# Designing an antibody Fv against acylphosphatase

The target is acylphosphatase from *Thermogymnomonas acidicola*.

Target sequence: MGMKSYRVRFFGRVQGVNFRRSTADMARRLGVRGWVMNMPDGSVEALLQGPEERVRELVDYCRTSIRLASVTRVQLEEVEAEEFMDFTVRL

Starting Fv, with heavy (H:) and light (L:) chains each numbered sequentially: VH: EVQLQQSGPELVKPGASVKISCKASGYTFTDYYMHWVKQSHGKSLEWVGYTFPKVNLTGYNQKFKSKATLTLDNSSRTAYMELRSLTSEDSAVYYCVRTDNWRGGFALAYWGQGTTLTVSS VL: DIKMTQSPSSMYASLGERVTITCKASQGIDNYVSWFQQKPGKSPKTLIYRTSNLADGVPSRFSGSGSGQDYSLTISSLEYEDMGIYYCLQAYLAPATFGAGTKLELK

A model of the two together, with the target as the first chain:
């Protein structure tokens, strides 16, 4: 059951393609909390909090299943973070 | 119409346990968090914890982790809170609350009618 | 835990008066503030969520605003039915925490 926090960066055609909203919708379905935001370099960064299996499931969804997006590389690392109550789309 | 029907008032002795139920209707039970909130007599509200039925996920305010156990029965669309080792400090009204806002606003929008627990020697 | 300091603890106001109730969080909470009304003997009722969004069925005289650590609930023109206790809640970081409440009485 352990809740863990992961910082994830998605590279590719990931901005302007409904990526953040699609990520947030799936996060809420999986009980994953945290946030997702566009980065100045064109990538998308997220903090994903939940059981490792649910976080992995969300990352796989984002990598392969967001129709208008094309993810070319994913960076993921476990981090320490305060626990969020919801999942948000940030600026 | 969203409705949350809680079990009736409880009068119990110190040291006992009680299990409060919250039966949900009018929405897809598995798609939403169910929260529990304690209101002490004339005092501020306190968040106890939540359940999320879709993935059977449960979380607690650490203050209540040794006091409360939150469970679900998806087939009856019912959430439960068990409170153990009761003391007078546990006397309160307890609410189940479903969140309302799908789009990322955390709202405790649909409240049960409350269950009054009185712990008295 | 994030502390929500709610002000005032109680107040009297006249019908038609503009009323403002504030909450200050002990750190930034990214607009994750909700406001509730509780009338005697009743369950709380959500008025506002995520700082400024009006819950369904809530009269438009209620509004919310704020950012960072500072948030407020405003009733533009007080009506008799607005008597009760008002609470803020932060739901940014676990555990979610409520303010101590503001008792609003009509005079």
């Amino acid at each position: 059951m352990g809740m863990k926090s992961y910082r994830v960066r998605f590279f590719g055609r990931v901005q302007g393609v409904n990526f953040r909203r699609s990520t947030a919708d799936m996060a809420r379905r999986l009980g994953v909390r945290g946030w997702v935001m566009n980065m100045p370099d064109g990538s998308v960064e997220a903090l994903l909090q939940g059981p490792e299996e649910r976080v992995r499931e969300l990352v796989d969804y984002c990598r392969t299943s967001i129709r208008l997006a094309s993810v070319t590389r994913v960076q993921l690392e476990e981090v320490e973070a305060e626990e969020f109550m919801d999942f948000t789309v940030r600026l | 119409e969203v409705q949350l029907q809680q079990s009736g008032p409880e009068l119990v002795k110190p040291g006992a346990s009680v299990k409060i139920s919250c039966k949900a209707s009018g929405y897809t039970f598995t798609d939403y968090y169910m929260h529990w909130v304690k209101q002490s007599h004339g005092k501020s509200l306190e968040w106890v914890g939540y359940t999320f039925p879709k993935v059977n996920l449960t979380g607690y305010n650490q203050k209540f982790k040794s006091k409360a156990t939150l469970t679900l029965d998806n087939s009856s669309r019912t959430a439960y809170m068990e409170l153990r080792s009761l003391t007078s400090e546990d006397s309160a009204v307890y609410y189940c609350v479903r969140t309302d806002n799908w789009r990322g606003g955390f709202a405790l929008a649909y409240w049960g009618q409350g269950t009054t627990l009185t712990v008295s020697s | 835990d994030i502390k929500m300091t709610q002000s005032p603890s109680s107040m009297y106001a006249s019908l038609g008066e503009r009323v403002t109730i504030t909450c200050k969080a002990s750190q930034g909470i990214d607009n994750y503030v909700s406001w509730f009304q509780q009338k005697p003997g009743k369950s709380p009722k959500t008025l506002i969520y995520r700082t400024s969004n009006l819950a369904d069925g809530v009269p438009s005289r209620f509004s919310g605003s704020g950012s960072g650590q500072d948030y407020s609930l405003t009733i533009s023109s007080l009506e008799y039915e607005d008597m009760g206790i008002y609470y803020c809640l932060q739901a940014y970081l676990a555990p979610a925490t409520f303010g101590a409440g503001t008792k609003l009485e009509l005079k």

Every structure and binding outcome here comes from computational prediction, and nothing has been measured.

## 1. H:Thr99

The first mutant has lysine in place of H:Thr99, in CDR-H3, and the change is predicted to be beneficial. Threonine makes no lasting contact with the target, whereas the longer, positively charged lysine forms a salt bridge with Asp86 in a target loop. Reaching this acid from a previously idle position probably explains the gain. The mutant becomes the best design so far.

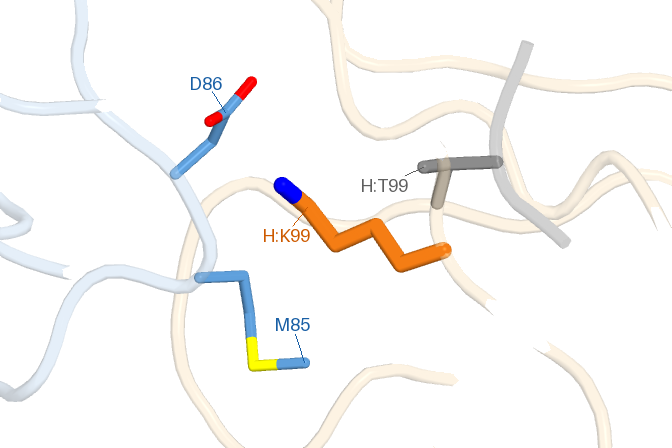
Lysine (orange) in place of H:Thr99 (gray), with target Met85 and Asp86 (blue). Dashes in these pictures mark polar contacts in a single prediction; the text follows the consensus of the predictions, so the two can differ.

## 2. H:Thr58

Isoleucine in place of H:Thr58, in CDR-H2, is predicted to be neutral. Neither residue engages the target consistently, so the added hydrophobic surface appears to have no partner. Threonine stays.

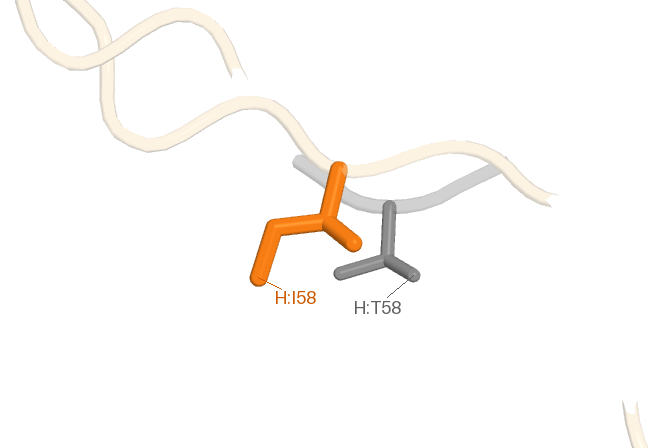
Isoleucine in place of H:Thr58, with no target residue near enough to show.

## 3. L:Leu93

With lysine in place of L:Leu93, in CDR-L3, predicted affinity is lower. Leucine rests against target Glu82 and Phe84. Lysine keeps these contacts and adds a salt bridge to Glu82, so the contacts alone do not explain the loss. Possibly branched leucine suits the aromatic ring better, while an exposed ion pair barely repays the cost of displacing water. Leucine is retained.

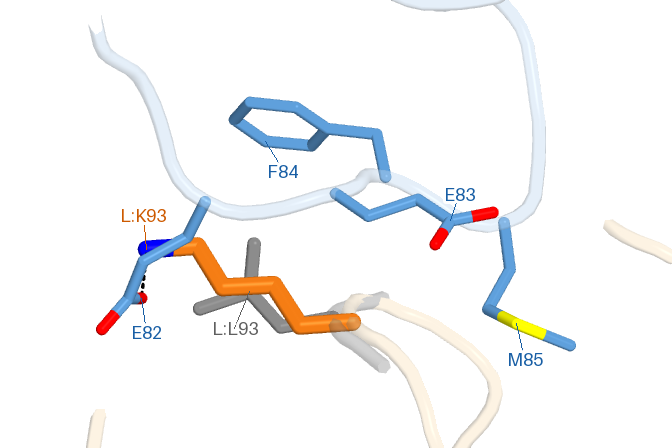
Lysine in place of L:Leu93, beside target Glu82, Glu83, Phe84 and Met85.

## 4. H:Gly59 and L:Ala94

This mutant has aspartate in place of H:Gly59 (CDR-H2) and glycine in place of L:Ala94 (CDR-L3). The predicted effect is strongly negative.

H:Gly59 has no regular target partner. Aspartate there bridges to target Arg33 but also sits near the like charge of target Glu83. L:Gly94 preserves alanine's main-chain hydrogen bond with Glu83 but gives up its packing against that residue. The backbone hydrogen bond between H:Phe106 and target Asp86 disappears too. Repulsion, lost packing and a more flexible loop could all contribute, and neither change is kept.

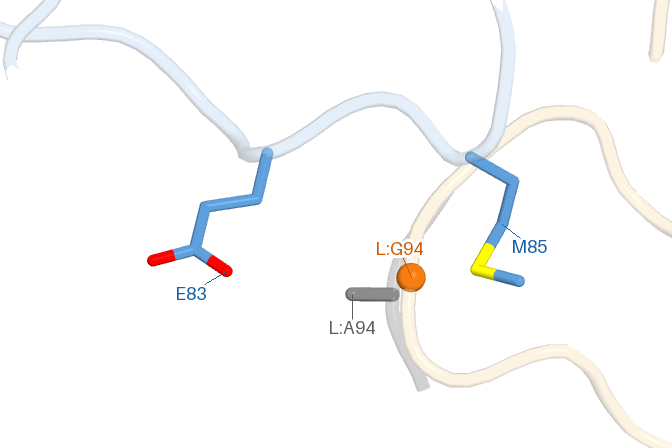
Glycine in place of L:Ala94, with target Glu83 and Met85.

## 5. H:Leu57

Proline in place of H:Leu57, in CDR-H2, is predicted to be deleterious. Leucine lies against Met3 and Pro51, both in target strands, while proline only grazes target Met1. A hydrogen bond from L:Tyr32 to target Thr88 is also lost. Proline is probably too short to cover this hydrophobic patch, and its ring may constrain the loop. Leucine remains.

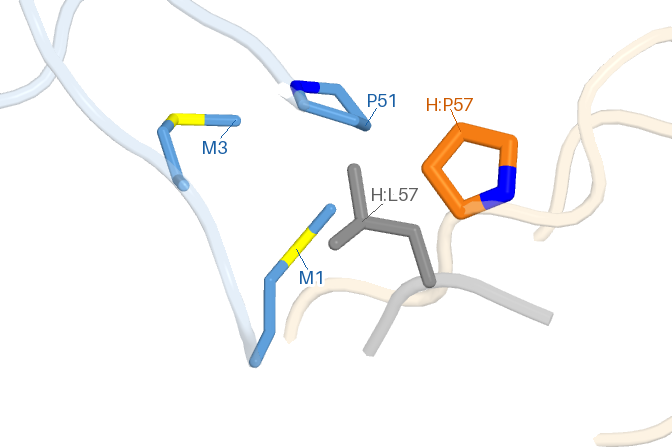
Proline in place of H:Leu57, with target Met1, Met3 and Pro51.

## 6. H:Tyr33 and H:Gly104

Glutamate in place of H:Tyr33 (CDR-H1), together with aspartate in place of H:Gly104 (CDR-H3), gives higher predicted affinity.

The tyrosine lies against target Gly31 and hydrogen-bonds to its backbone; glutamate instead forms a salt bridge with target Arg33. The glycine only brushes target Arg28 and Asp86, whereas aspartate pairs with Arg28, on a helix. Nearby, H:Phe52 gains contact with target Arg29, H:Leu57 trades target Met3 for Gly31, and H:Tyr50 loses its hydrogen bond and packing with Arg33. That arginine also ends up near the positive H:Lys99.

Matching acids to this arginine-rich surface seems to outweigh the costs, although the credit cannot be divided between the changes. Both enter the best design so far.

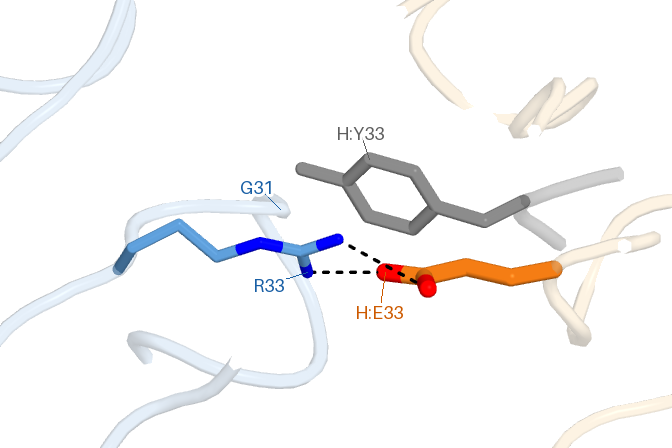
Glutamate in place of H:Tyr33, with target Gly31 and Arg33.

## 7. H:Lys54

Predicted affinity is essentially unchanged with arginine in place of H:Lys54, in CDR-H2. Lysine makes marginal contact with target Arg29. Arginine lies more fully against it but brings like charges together, and the effects may cancel. The change is not adopted.

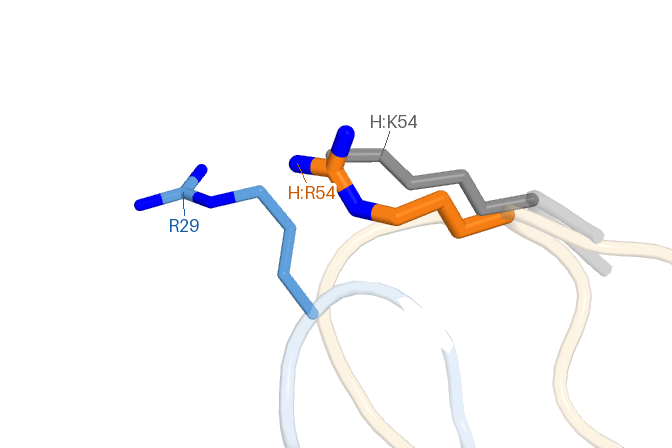
Arginine in place of H:Lys54, next to target Arg29.

## 8. H:Phe52

For tryptophan in place of H:Phe52, in CDR-H2, the predicted effect is negative. Phenylalanine covers target Arg29 and Gly31, but tryptophan retains only Gly31. Glycine leaves its backbone accessible to a flat ring, and the larger indole apparently cannot sit there while also meeting Arg29. Phenylalanine stays.

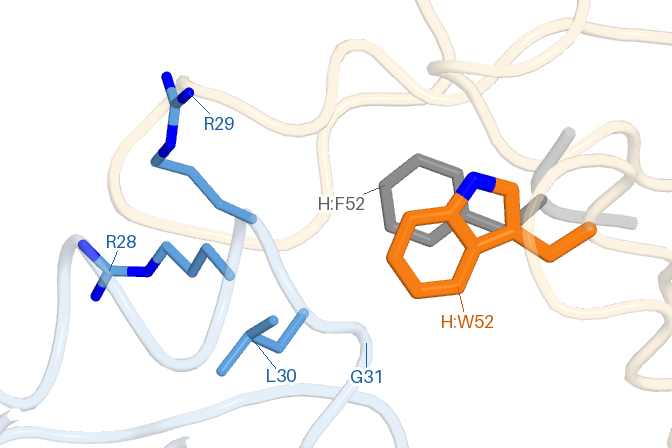
Tryptophan in place of H:Phe52, with target Arg28, Arg29, Leu30 and Gly31.

## 9. H:Val55 and L:Leu93

Here we have isoleucine in place of H:Val55 (CDR-H2) and methionine in place of L:Leu93. Predicted affinity is much lower.

Valine fits against Leu30 and Arg54, both in target helices, while isoleucine touches only Arg54. H:Leu57 also loses target Gly31, though H:Tyr50 regains target Arg33. Methionine contacts target Glu82 and Phe84 just as leucine does. The extra bulk of isoleucine may unseat CDR-H2, but a cost from the flexible methionine cannot be excluded. Both changes are discarded.

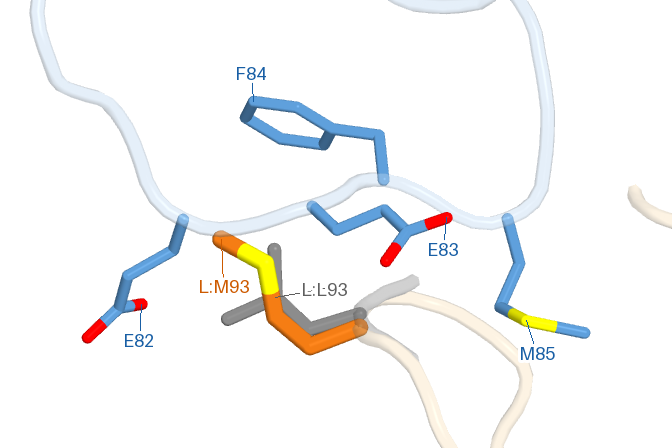
Methionine in place of L:Leu93, with target Glu82, Glu83, Phe84 and Met85.

## 10. H:Tyr50 and L:Arg50

The combination of glutamate in place of H:Tyr50 (CDR-H2) and asparagine in place of L:Arg50 (CDR-L2) is predicted to be deleterious.

Glutamate turns a glancing contact with target Arg33 into a salt bridge, and H:Lys99 is no longer close to that arginine. Asparagine loses the light touch that L:Arg50 has on target Thr88. These contacts do not readily explain the decline. Since H:Glu33 already pairs with Arg33, another acid may add little, or the light-chain arginine may matter more than it appears to. Neither change is carried forward.

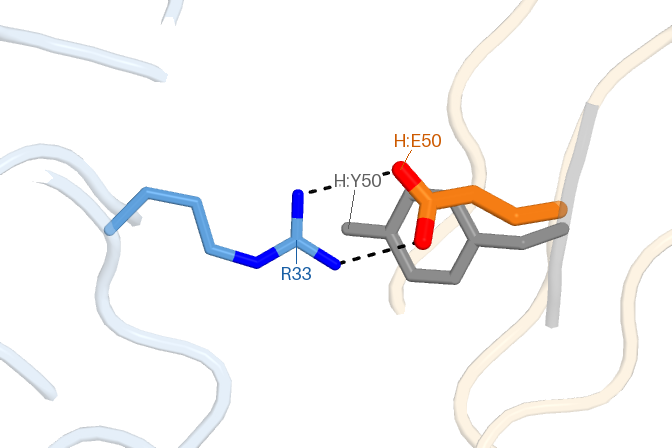
Glutamate in place of H:Tyr50, with target Arg33.

## 11. H:Tyr50 and H:Phe52

With leucine in place of H:Tyr50 and aspartate in place of H:Phe52, the predicted effect is strongly negative.

Leucine, like tyrosine, scarcely reaches target Arg33. Aspartate forms a salt bridge with Arg33, but the ring's contacts with target Arg29 and Gly31 are gone. H:Val55 comes away from target Leu30, and H:Leu57 leaves target Gly31 and Pro51 for Met3. An ion pair seems a poor exchange for so much CDR-H2 packing, though the changes are not separated here. The best design so far is unchanged.

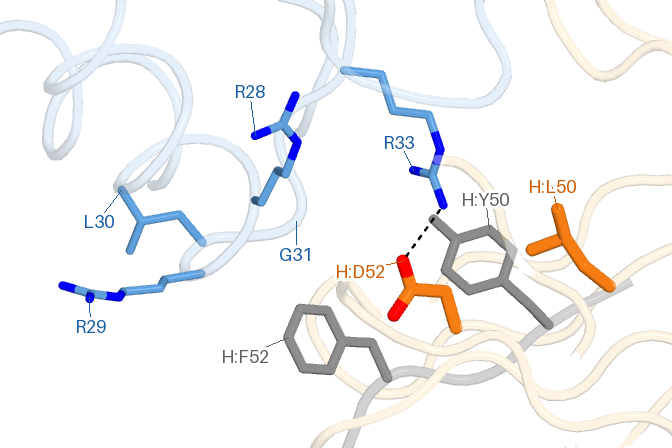
Aspartate in place of H:Phe52 and leucine in place of H:Tyr50, with target Arg28 to Gly31 and Arg33.

## 12. H:Glu33 and H:Val55

Restoring tyrosine in place of H:Glu33, along with isoleucine in place of H:Val55, lowers predicted affinity.

Tyrosine gives up the salt bridge to target Arg33, hydrogen-bonding to it instead, and recovers its packing and hydrogen bond at target Gly31. Isoleucine keeps target Arg54 but exchanges Leu30 for Pro51. H:Tyr50 re-engages Arg33, H:Lys99 is no longer near it, and H:Lys54 bonds to the backbone of target Arg29. Meanwhile, H:Phe52 loses Arg29 and H:Leu57 loses Gly31. The new hydrogen bonds apparently fail to offset the lost ion pair and packing. Either change could be responsible, and both are dropped.

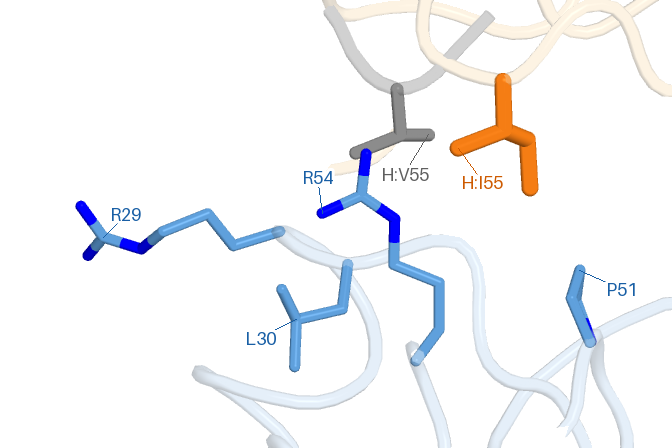
Isoleucine in place of H:Val55, with target Arg29, Leu30, Pro51 and Arg54.

## 13. H:Val55 and L:Arg50

Isoleucine in place of H:Val55, now with histidine in place of L:Arg50, is predicted to be deleterious.

Isoleucine again holds target Arg54 and misses Leu30, while histidine loses arginine's faint contact with target Thr88. H:Tyr50 settles against target Arg33, which is no longer near H:Lys99. The recurring loss of Leu30 suggests that valine is the better size, although isoleucine is never tested alone. Neither change is kept.

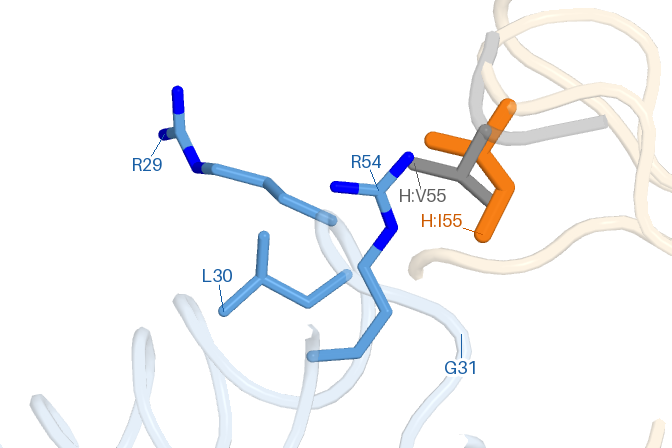
Isoleucine in place of H:Val55, with target Arg29, Leu30, Gly31 and Arg54.

## 14. H:Phe106 and L:Leu93

Predicted affinity is lower with histidine in place of H:Phe106 (CDR-H3) and arginine in place of L:Leu93.

Histidine keeps phenylalanine's contacts with target Met85 and Asp86, including the backbone hydrogen bond to Asp86. Arginine keeps leucine's contacts with target Glu82 and Phe84 and adds a salt bridge to Glu82. No lost contact accounts for the result, but both changes put polar groups beside hydrophobic target side chains, which may be costly. The original residues stay.

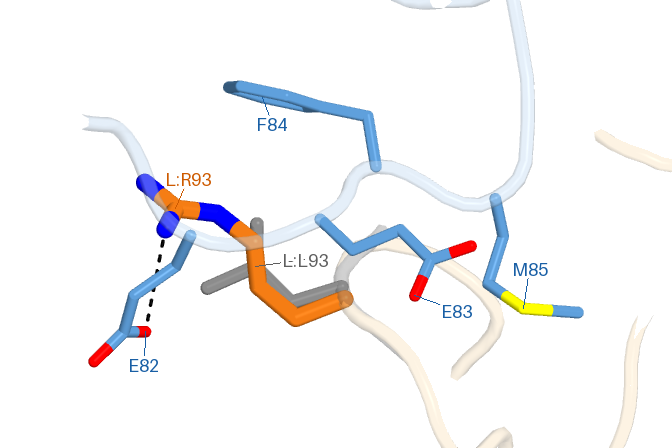
Arginine in place of L:Leu93, with target Glu82, Glu83, Phe84 and Met85.

## 15. H:Phe106 and L:Leu93

This mutant pairs histidine in place of H:Phe106 with lysine in place of L:Leu93, and its predicted effect is negative.

The contacts mirror those of mutant 14, with lysine now bridging to target Glu82. Lysine alone is already predicted to be deleterious in mutant 3, so this result says little about histidine itself. Neither positive side chain seems an adequate substitute for leucine, and the mutant is set aside.

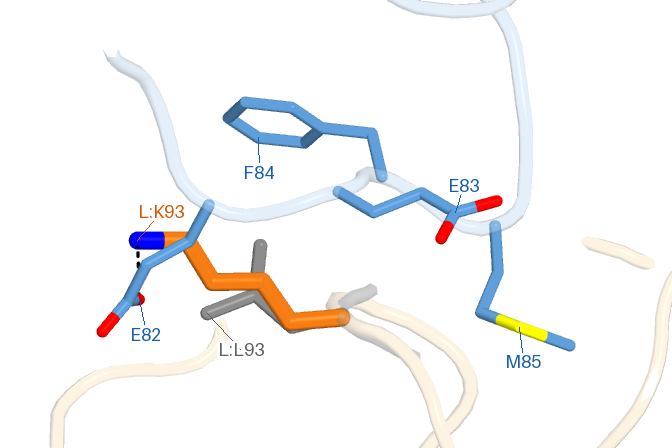
Lysine in place of L:Leu93, with target Glu82, Glu83, Phe84 and Met85.

## 16. H:Trp102 and L:Tyr32

Threonine in place of H:Trp102 (CDR-H3), with asparagine in place of L:Tyr32 (CDR-L1), is predicted to be beneficial.

By this stage tryptophan only skims target Arg28, and threonine has no persistent contact. Tyrosine lies against target Asp86 and Thr88 and hydrogen-bonds to Thr88, which asparagine hardly reaches. The gains appear in neighboring residues: H:Arg103 makes a backbone hydrogen bond to Arg28, and L:Arg50 settles against Thr88 and bonds to the backbone of target Val89. Removing bulky rings may let these neighbors approach, though neither change can be credited alone. This becomes the best design so far.

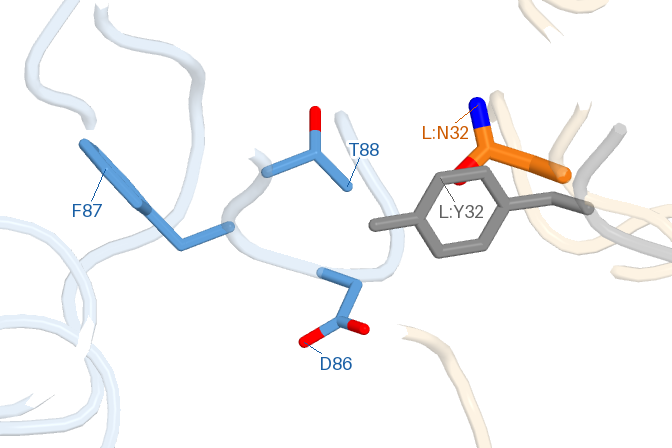
Asparagine in place of L:Tyr32, with target Asp86, Phe87 and Thr88.

## 17. H:Lys99

With glutamate in place of H:Lys99, predicted affinity is lower. Lysine bridges to target Asp86 despite lying near target Arg33, whereas glutamate faces Asp86 with a like charge. H:Arg103 and H:Asp104 lose their bonds to target Arg28, and L:Arg50 loses its bond to target Val89. H:Arg103 also approaches the positive target Arg21, while H:Tyr50 gains contact with Arg33. Together with mutant 1, this suggests that Asp86 sets the preferred charge here. Lysine is retained.

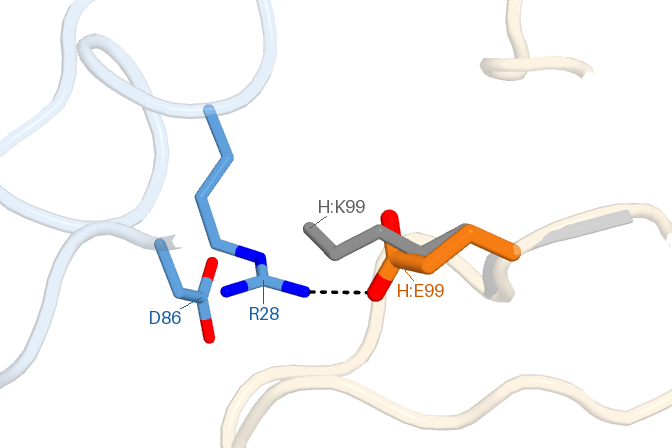
Glutamate in place of H:Lys99, with target Arg28 and Asp86.

## The final design

Mutant 16 is the best overall, with a confidently modelled interface and much higher predicted affinity than the starting Fv. It carries H:Glu33, H:Lys99, H:Thr102, H:Asp104 and L:Asn32.

Final sequence: VH: EVQLQQSGPELVKPGASVKISCKASGYTFTDYEMHWVKQSHGKSLEWVGYTFPKVNLTGYNQKFKSKATLTLDNSSRTAYMELRSLTSEDSAVYYCVRKDNTRDGFALAYWGQGTTLTVSS VL: DIKMTQSPSSMYASLGERVTITCKASQGIDNNVSWFQQKPGKSPKTLIYRTSNLADGVPSRFSGSGSGQDYSLTISSLEYEDMGIYYCLQAYLAPATFGAGTKLELK

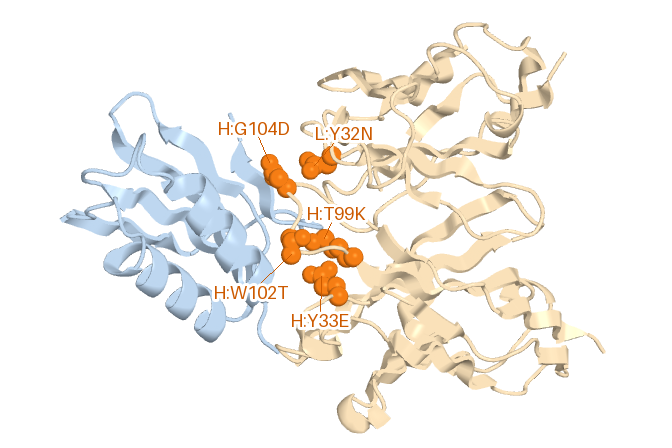
The final complex, with the target in pale blue, the binder in pale orange and the side chains that differ from the start as orange spheres.

## What this target wants from a binder

The predictions favor opposite charges at specific sites: H:Lys99 for target Asp86, and H:Glu33 with H:Asp104 for target Arg33 and Arg28. L:Asp30 pairs with target Arg90 in both the starting and final models, though it is never varied.

They also favor closely fitted hydrophobic side chains. H:Phe52 covers target Arg29 and Gly31, H:Val55 meets Leu30 and Arg54, and H:Leu57 meets Gly31 and Pro51. Target Met85 is surrounded by H:Trp47, H:Phe106, L:Ala91, L:Ala94 and L:Ala96, while L:Tyr92 and L:Leu93 lie against target Phe84. Main-chain hydrogen bonds from L:Tyr92 and L:Ala94 align CDR-L3 with this target loop. Smaller residues at H:102 and L:32 are favored as a pair, perhaps because they make room for H:Arg103 and L:Arg50.

The predictions argue against an acid at H:99, tryptophan at H:52, proline at H:57 and a positive charge at L:93. Less certainly, because the changes come in pairs, they disfavor isoleucine at H:55, glycine at L:94, histidine at H:106, replacing L:Arg50, and adding further acids around target Arg33. A new salt bridge is not enough by itself to raise predicted affinity, particularly where it displaces a well-fitted hydrophobic side chain.